Researcher: The target is transcription elongation factor GreAB from Verrucomicrobiota.

Target sequence: MSQKSELVERIRTELRARFDRLTGAAKDAHAAATDPGSKAESKYDTRNLEASYLAKGQARQVEELAEAVRIFETLALPEFGIEDAIDAGALVEVDLNGETASFLLAPVGGGMTLEHLGGELTVLTPESQMYQRLIGLRMGDSLESPALLVTEVG

Starting minibinder: SEVDREYAATKAQFLDVVRQILEAEPGSEELEELEEEKIELLEQLRELEKERRRERRRRRRRQ

A model of the two together, with the target as the first chain:
């Protein structure tokens, strides 16, 4: 199994964990709000209202995580070599201001960070300016602001 | 494998040359020499990558 495949599997695991944590919290809040035996004994008892509000407020996040999980479960990323320009699906290593950093150009999951090879990996999506600046570059190409040198594309 | 080690060493040289290019004086003789070396190293990397792919294919067919 390649390092890229192992990284993608770690992302899948993290996404599933985030989904499970969020849906567990949402289910607990909803159950408390709808519990028939949880009647308010004073006009200031807002436990049921607060629980219902939390469950409602999390619905959009749950849907977004579910979509990310589904996409990553079946995601097949192309392999890149030294003759290939960075494109969708690339794992990009860079020297950023003297430090090693990595980016995964993915369809979803933007902003997620993980440790990779002793440095930080960030998932980028097409909505990201950094994603768009990296498209088309090859190993050895650079950006000036921020100071970035592409050291590997895989 | 020996090809893998040679690839890694050549890549390190290539990136070192690229870093020197970024610091070199515009229009200098040093910059011109570095640009030529960069091109040569990239060509070597392309040939080494082709050989790595052939070596992997040969190993699979023999197994």

Modeller: All structures and binding effects here are computed, not measured, and may be mistaken.

Researcher: What happens with arginine in place of Val18 and isoleucine in place of Glu49 in the binder?

Modeller: The pair is predicted to impair binding severely. Val18, on helix 1, rests against the target's Gly140 and Leu149, while Glu49, on helix 2, hydrogen-bonds to the backbone of target Ile82. The candidate docks differently: Arg18 hydrogen-bonds to Ser142 and the Gly140 backbone, and Ile49 lies against Thr151. The new bonds apparently cannot make up for the original fit.

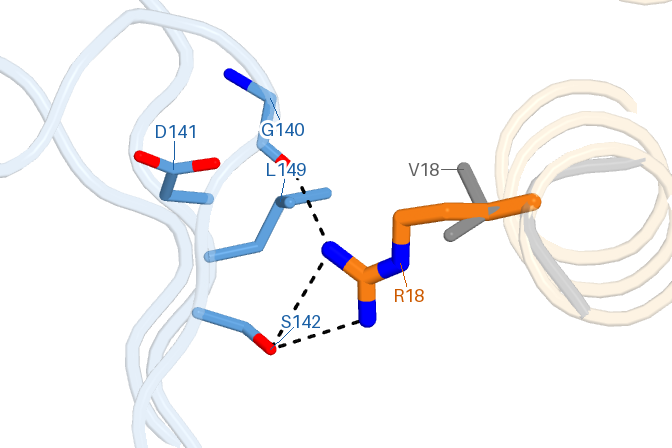
Arginine in place of Val18 near target Gly140, Ser142 and Leu149, with the old binder overlaid on the new pose (old side chain gray, new orange, target blue). Here and below, any dashes link polar atoms that lie close in one sampled model; a bond that most other predictions lack is treated as absent in the text.

Researcher: How about phenylalanine in place of Tyr7 and valine in place of Glu47?

Modeller: This candidate is predicted to improve binding and becomes the current lead. Tyr7, on helix 1, only grazes the target's Ile82, whereas phenylalanine settles against it. Dropping the hydroxyl plausibly suits that hydrophobic neighbour. Position 47 has no lasting target contact either way, though its contribution cannot be separated out.

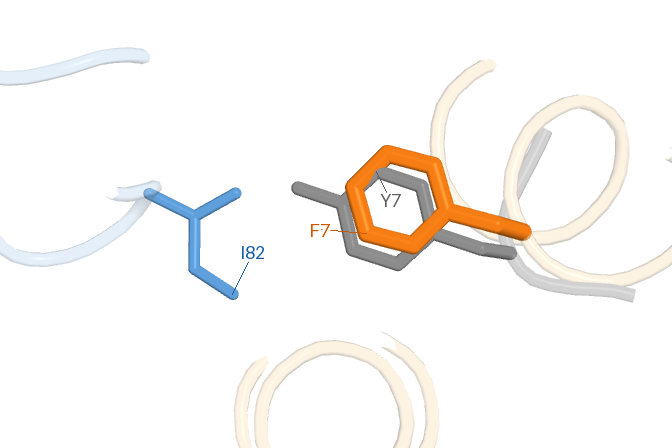
Phenylalanine in place of Tyr7, beside target Ile82.

Researcher: And asparagine in place of Leu22, with lysine in place of Arg46?

Modeller: Predicted binding is essentially unchanged, so the current lead stays. On helix 1, Asn22 trades leucine's packing against target Ser142 for a hydrogen bond to it. On helix 2, Lys46 keeps arginine's salt bridge to target Glu83, suggesting that either positive side chain can serve.

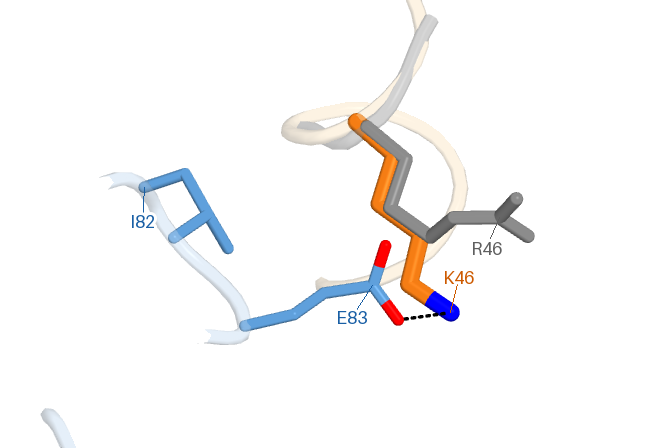
Lysine in place of Arg46, near target Ile82 and Glu83.

Researcher: What about leucine in place of Lys11 and arginine in place of Leu15?

Modeller: These helix 1 mutations are predicted to impair binding greatly, leaving no reliable docking arrangement. In the current lead, Lys11 lies along the target's Met139, hydrogen-bonds to the Thr151 backbone and forms a salt bridge with Glu152. Leucine can make neither polar interaction. Arginine also puts a long, charged group where Leu15 meets Thr151, so either mutation could be responsible.

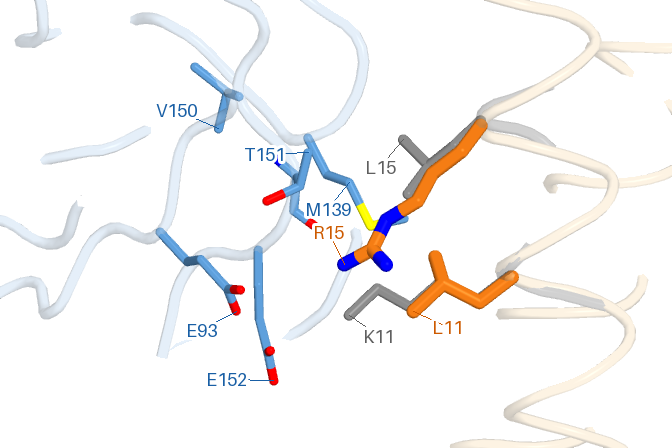
Leucine in place of Lys11 and arginine in place of Leu15, overlaid on the earlier pose near target Met139, Thr151 and Glu152.

Researcher: Suppose we put valine in place of Leu22 and histidine in place of Leu42?

Modeller: That is predicted to impair binding. The shorter Val22 loses steady contact with target Ser142. On helix 2, His42 sits against target Ile82, where leucine only skims Ile82 and Glu83. The lost reach at 22 may matter, or a polar ring may suit Ile82 poorly.

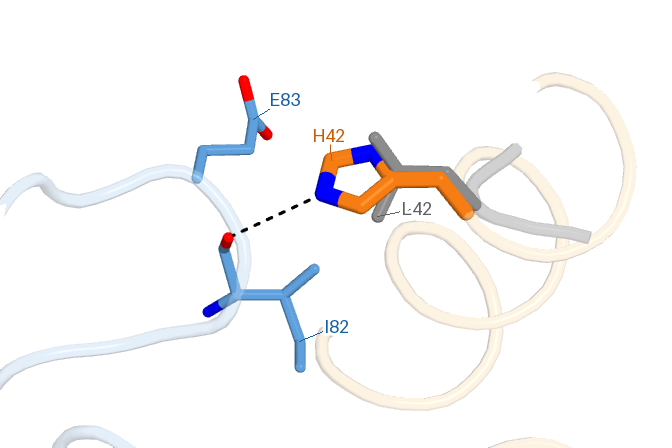
Histidine in place of Leu42, near target Ile82 and Glu83.

Researcher: What do glutamate in place of Lys11 and isoleucine in place of Phe14 do?

Modeller: They are predicted to impair binding sharply, and the binder's placement becomes uncertain. Glutamate brings a negative charge to the position that pairs with the target's negative Glu152. Isoleucine removes the helix 1 ring covering target Met139 and Gly140. Charge repulsion and lost packing are both plausible causes.

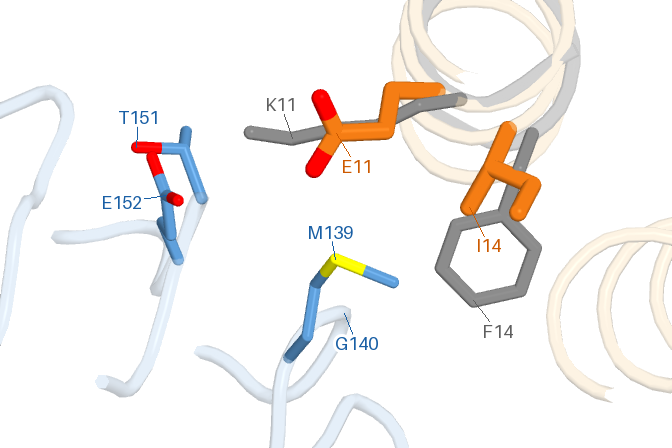
Glutamate in place of Lys11 and isoleucine in place of Phe14, overlaid on the earlier pose near target Met139, Gly140 and Glu152.

Researcher: How does histidine in place of Leu22 fare with arginine in place of Leu45?

Modeller: The combination is predicted to impair binding heavily, with no trustworthy pose. Leu22 normally meets target Ser142, and Leu45, on helix 2, just brushes the target's Ile82 and Met139. Arginine may be unwelcome between those hydrophobic side chains, but such light contacts hardly explain so large a loss.

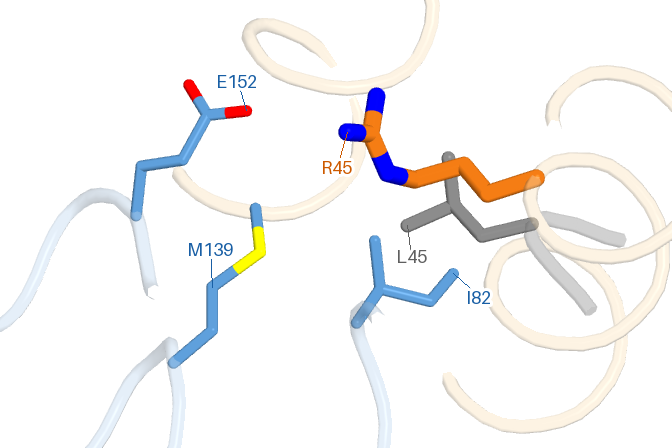
Arginine in place of Leu45, near target Ile82, Met139 and Glu152.

Researcher: And tryptophan in place of Arg19, with valine in place of Glu49?

Modeller: Together they are predicted to impair binding substantially. Arg19, on helix 1, forms a salt bridge with target Asp95 and leans on Leu149. Tryptophan touches both but has no charge to offer. Val49 still meets target Ile82, yet loses glutamate's backbone hydrogen bond and its contact with Gly81. Packing alone seems a poor substitute for these polar links.

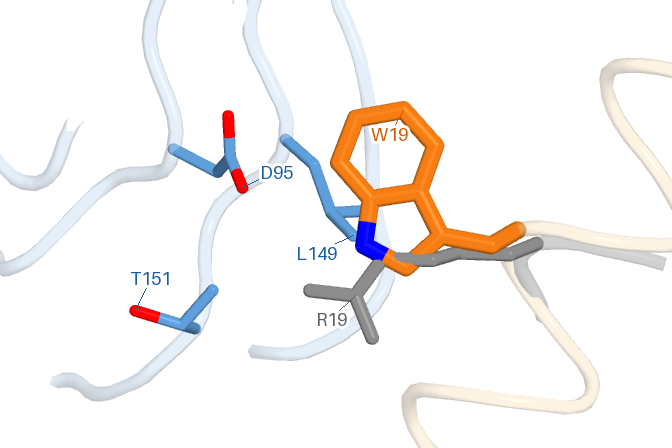
Tryptophan in place of Arg19, near target Asp95, Leu149 and Thr151.

Researcher: What follows from tryptophan in place of Phe14 and lysine in place of Glu49?

Modeller: This pairing is predicted to impair binding drastically, and no dependable pose emerges. Tryptophan enlarges the ring over the target's Met139 and Gly140. Lysine reverses the charge beside the target loop holding Gly81 and Ile82, and cannot accept a backbone hydrogen bond as glutamate can. This candidate alone cannot tell those effects apart.

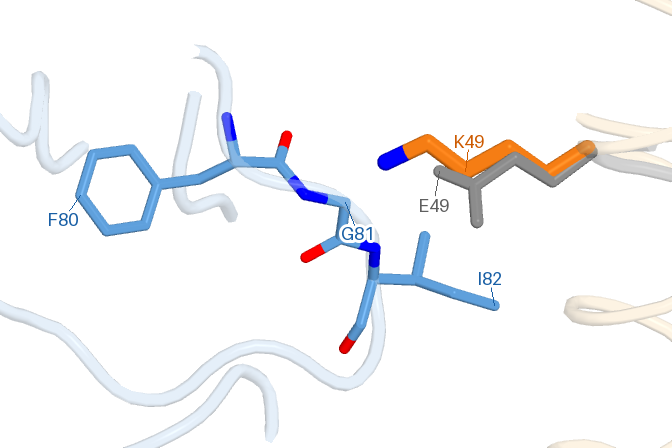
Lysine in place of Glu49, overlaid on the earlier pose near target Phe80, Gly81 and Ile82.

Researcher: What about isoleucine in place of Leu15 and glutamine in place of Leu22?

Modeller: They are predicted to impair binding. Ile15 still touches target Thr151, and Gln22 hydrogen-bonds to Ser142. Elsewhere, however, the binder's Lys11 loses its bond to the Thr151 backbone and Phe14 leaves Gly140. Isoleucine branches closer to the backbone than leucine and may nudge helix 1 out of position, though glutamine could contribute.

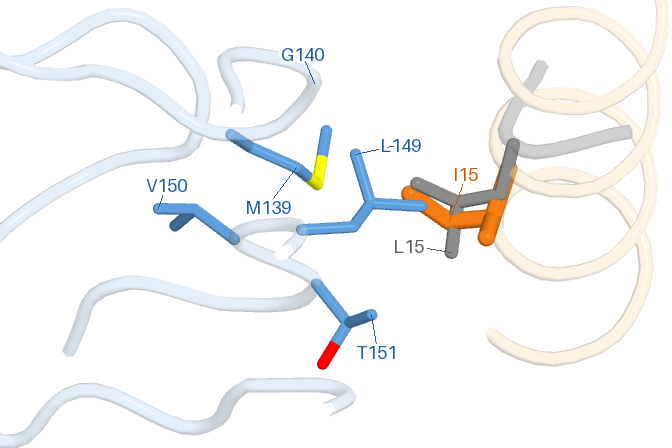
Isoleucine in place of Leu15, near target Gly140, Leu149 and Thr151.

Researcher: And glutamate in place of Lys11 alongside valine in place of Arg19?

Modeller: The candidate is predicted to impair binding severely and cannot be placed with confidence. Helix 1 gives up the positive partners of the target's Glu152 and Asp95. Glu11 would probably repel the former, while valine is too short and nonpolar to engage the latter.

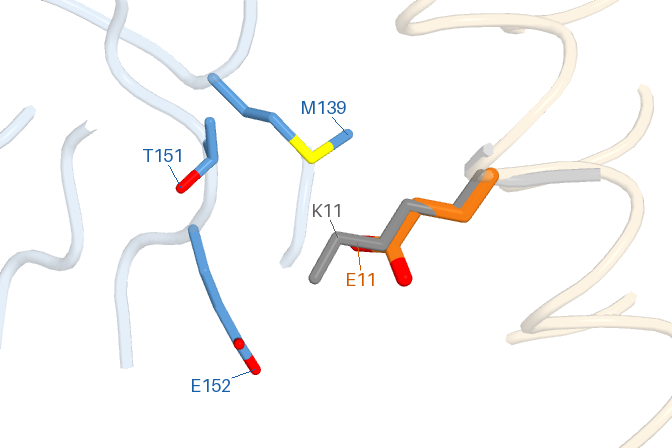
Glutamate in place of Lys11, overlaid on the earlier pose near target Met139, Thr151 and Glu152.

Researcher: How about alanine in place of Lys11 and tyrosine in place of Arg46?

Modeller: These are predicted to impair binding greatly, leaving the pose unresolved. Alanine lacks lysine's reach and charge toward target Met139, Thr151 and Glu152, and tyrosine cannot form a salt bridge with Glu83. Neither brings a negative charge, so losing the existing interactions may be damaging enough without any repulsion.

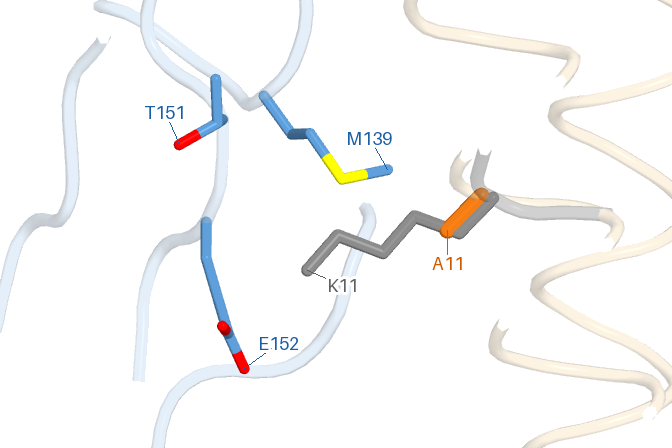
Alanine in place of Lys11, overlaid on the earlier pose near target Met139, Thr151 and Glu152.

Researcher: What happens with valine in place of Leu42 and phenylalanine in place of Arg46?

Modeller: Those helix 2 mutations are predicted to impair binding by a wide margin. Val42 only grazes target Glu83 and no longer reaches Ile82. Phe46 lies against Glu83, but the salt bridge is gone. The hold on this loop probably suffers from both less hydrophobic cover and an unpartnered acid.

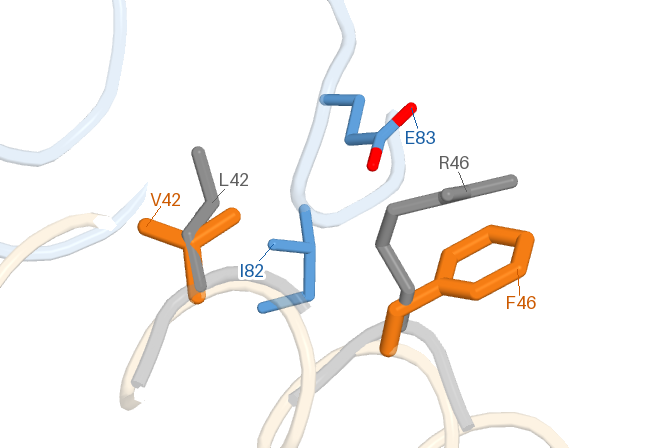
Phenylalanine in place of Arg46 and valine in place of Leu42, near target Ile82 and Glu83.

Researcher: And phenylalanine in place of Leu42, with glutamine in place of Arg52?

Modeller: This pair is predicted to improve binding, making it the current lead. Phe42 lies firmly against the target's Ile82 and Glu83, which leucine only skims. The broader ring likely fills spare room beside the loop. Position 52, also on helix 2, has no persistent target contact before or after, though an indirect effect remains possible.

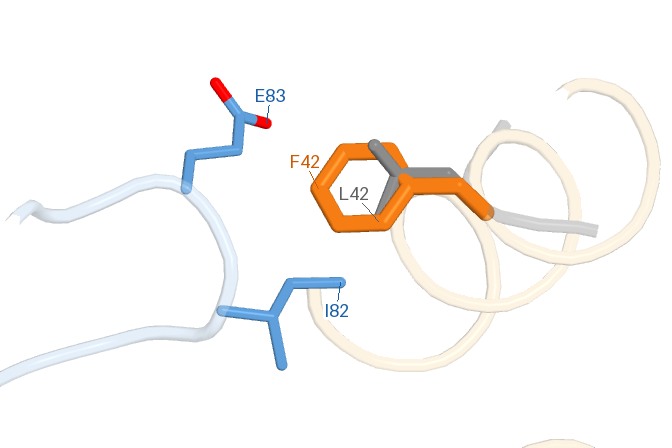
Phenylalanine in place of Leu42, near target Ile82 and Glu83.

Researcher: What about tryptophan in place of Phe14 and lysine in place of Arg53?

Modeller: They are predicted to leave binding about the same, and the current lead stands. Trp14 still covers target Met139 and Gly140, while Lys53, on helix 2, loses arginine's faint touch on Gly81. The binder's Lys11 also loses its bond to the Thr151 backbone, and Glu49 its Gly81 contact, without evident net cost. Since tryptophan is tolerated here, Lys49 looks the likelier cause of the earlier loss with Trp14.

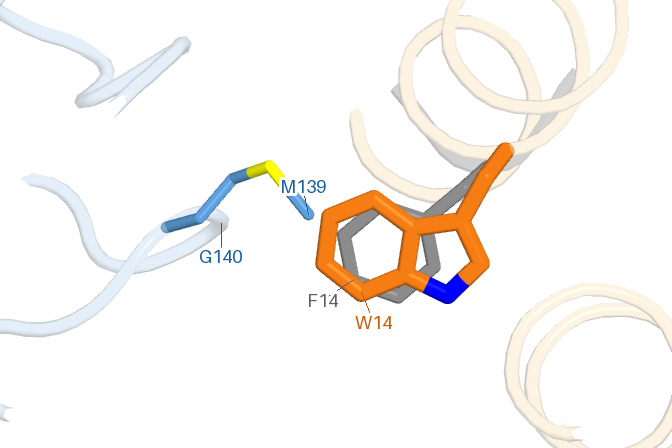
Tryptophan in place of Phe14, near target Met139 and Gly140.

Researcher: How do tyrosine in place of Phe42 and tyrosine in place of Arg46 compare?

Modeller: They are predicted to impair binding. Tyr42 makes only glancing contact with target Ile82 and Glu83, perhaps because its hydroxyl fits less comfortably. Tyr46 rests on Glu83 without a salt bridge. A pose survives with Tyr46 here, which hints that Ala11 drove much of the loss when those two were paired.

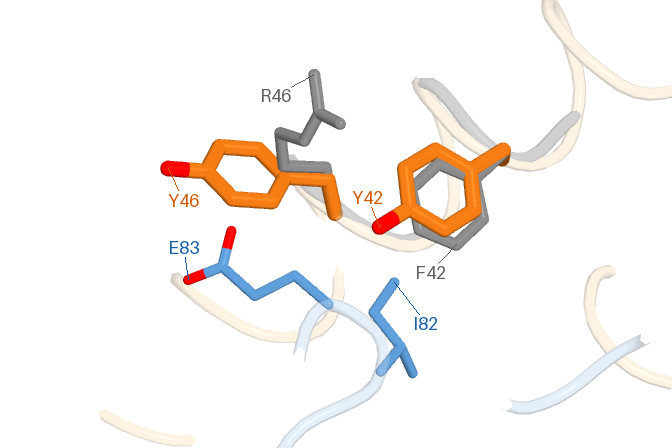
Tyrosine in place of Arg46 and tyrosine in place of Phe42, near target Ile82 and Glu83.

Researcher: And glutamine in place of Leu15, with lysine in place of Leu45?

Modeller: The combination is predicted to impair binding sharply, with no convincing docked structure. Glutamine puts a polar amide where leucine meets target Thr151, and lysine puts a charge near Ile82 and Met139. Both may disturb hydrophobic packing, at the interface or between the binder's helices.

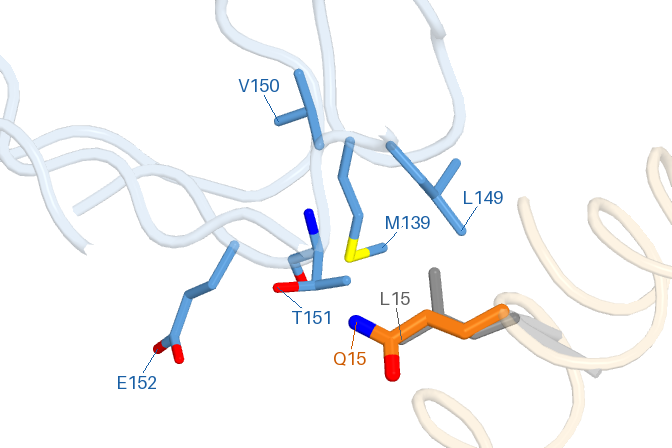
Glutamine in place of Leu15, overlaid on the earlier pose near target Met139, Leu149 and Thr151.

Researcher: What about lysine in place of Leu45 and aspartate in place of Glu49?

Modeller: This candidate is predicted to impair binding heavily, and its placement is unreliable. Aspartate keeps the charge but may be too short to reach the target's Ile82 backbone. Lys45 again replaces a hydrophobic residue near Ile82 and Met139, so the shortening alone cannot be blamed.

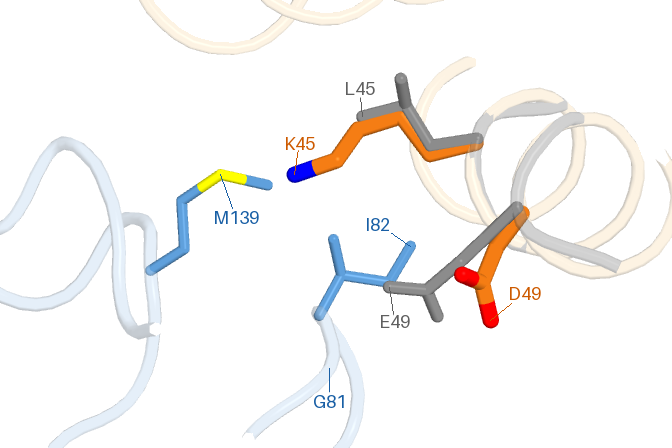
Aspartate in place of Glu49 and lysine in place of Leu45, overlaid on the earlier pose near target Gly81, Ile82 and Met139.

Researcher: Which design is best overall?

Modeller: The current lead, with phenylalanine in place of both Tyr7 and Leu42, valine in place of Glu47 and glutamine in place of Arg52. It is predicted to bind far better than the starting design, with a confidently modelled interface.

Final sequence: SEVDREFAATKAQFLDVVRQILEAEPGSEELEELEEEKIELFEQLRVLEKEQRRERRRRRRRQ

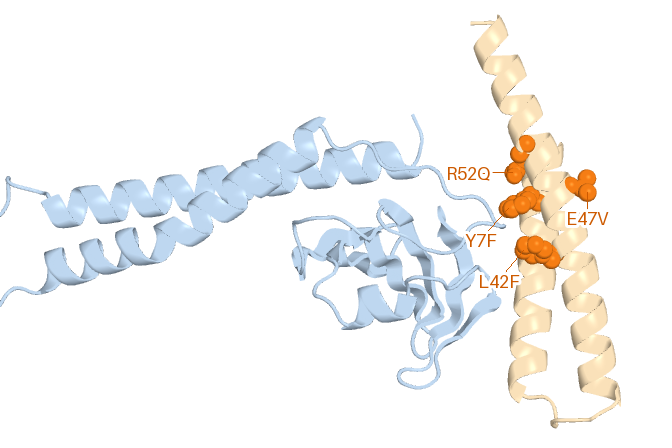
The final complex, with the target pale blue, the binder pale orange and side chains that differ from the start as orange spheres.

Researcher: What does this target want from a binder?

Modeller: Along the target's strands, the predictions favor positive side chains on helix 1: Lys11 for Glu152 and the Thr151 backbone, and Arg19 for Asp95. Between them they favor an aromatic ring at 14 over Met139 and Gly140, leucine at 15 against Thr151, and compact Val18 against Gly140 and Leu149. Position 22, facing Ser142, accommodates leucine or asparagine.

At the target's loop from Gly81 to Glu83, they favor phenylalanine at binder positions 7 and 42 against Ile82, arginine or lysine at 46 for Glu83, and glutamate at 49 for the Ile82 backbone. They disfavor trading salt bridges for plain packing, putting charge at 45, and placing polar residues at 15 or 18. Because the mutations come in pairs, each single-position preference remains an inference.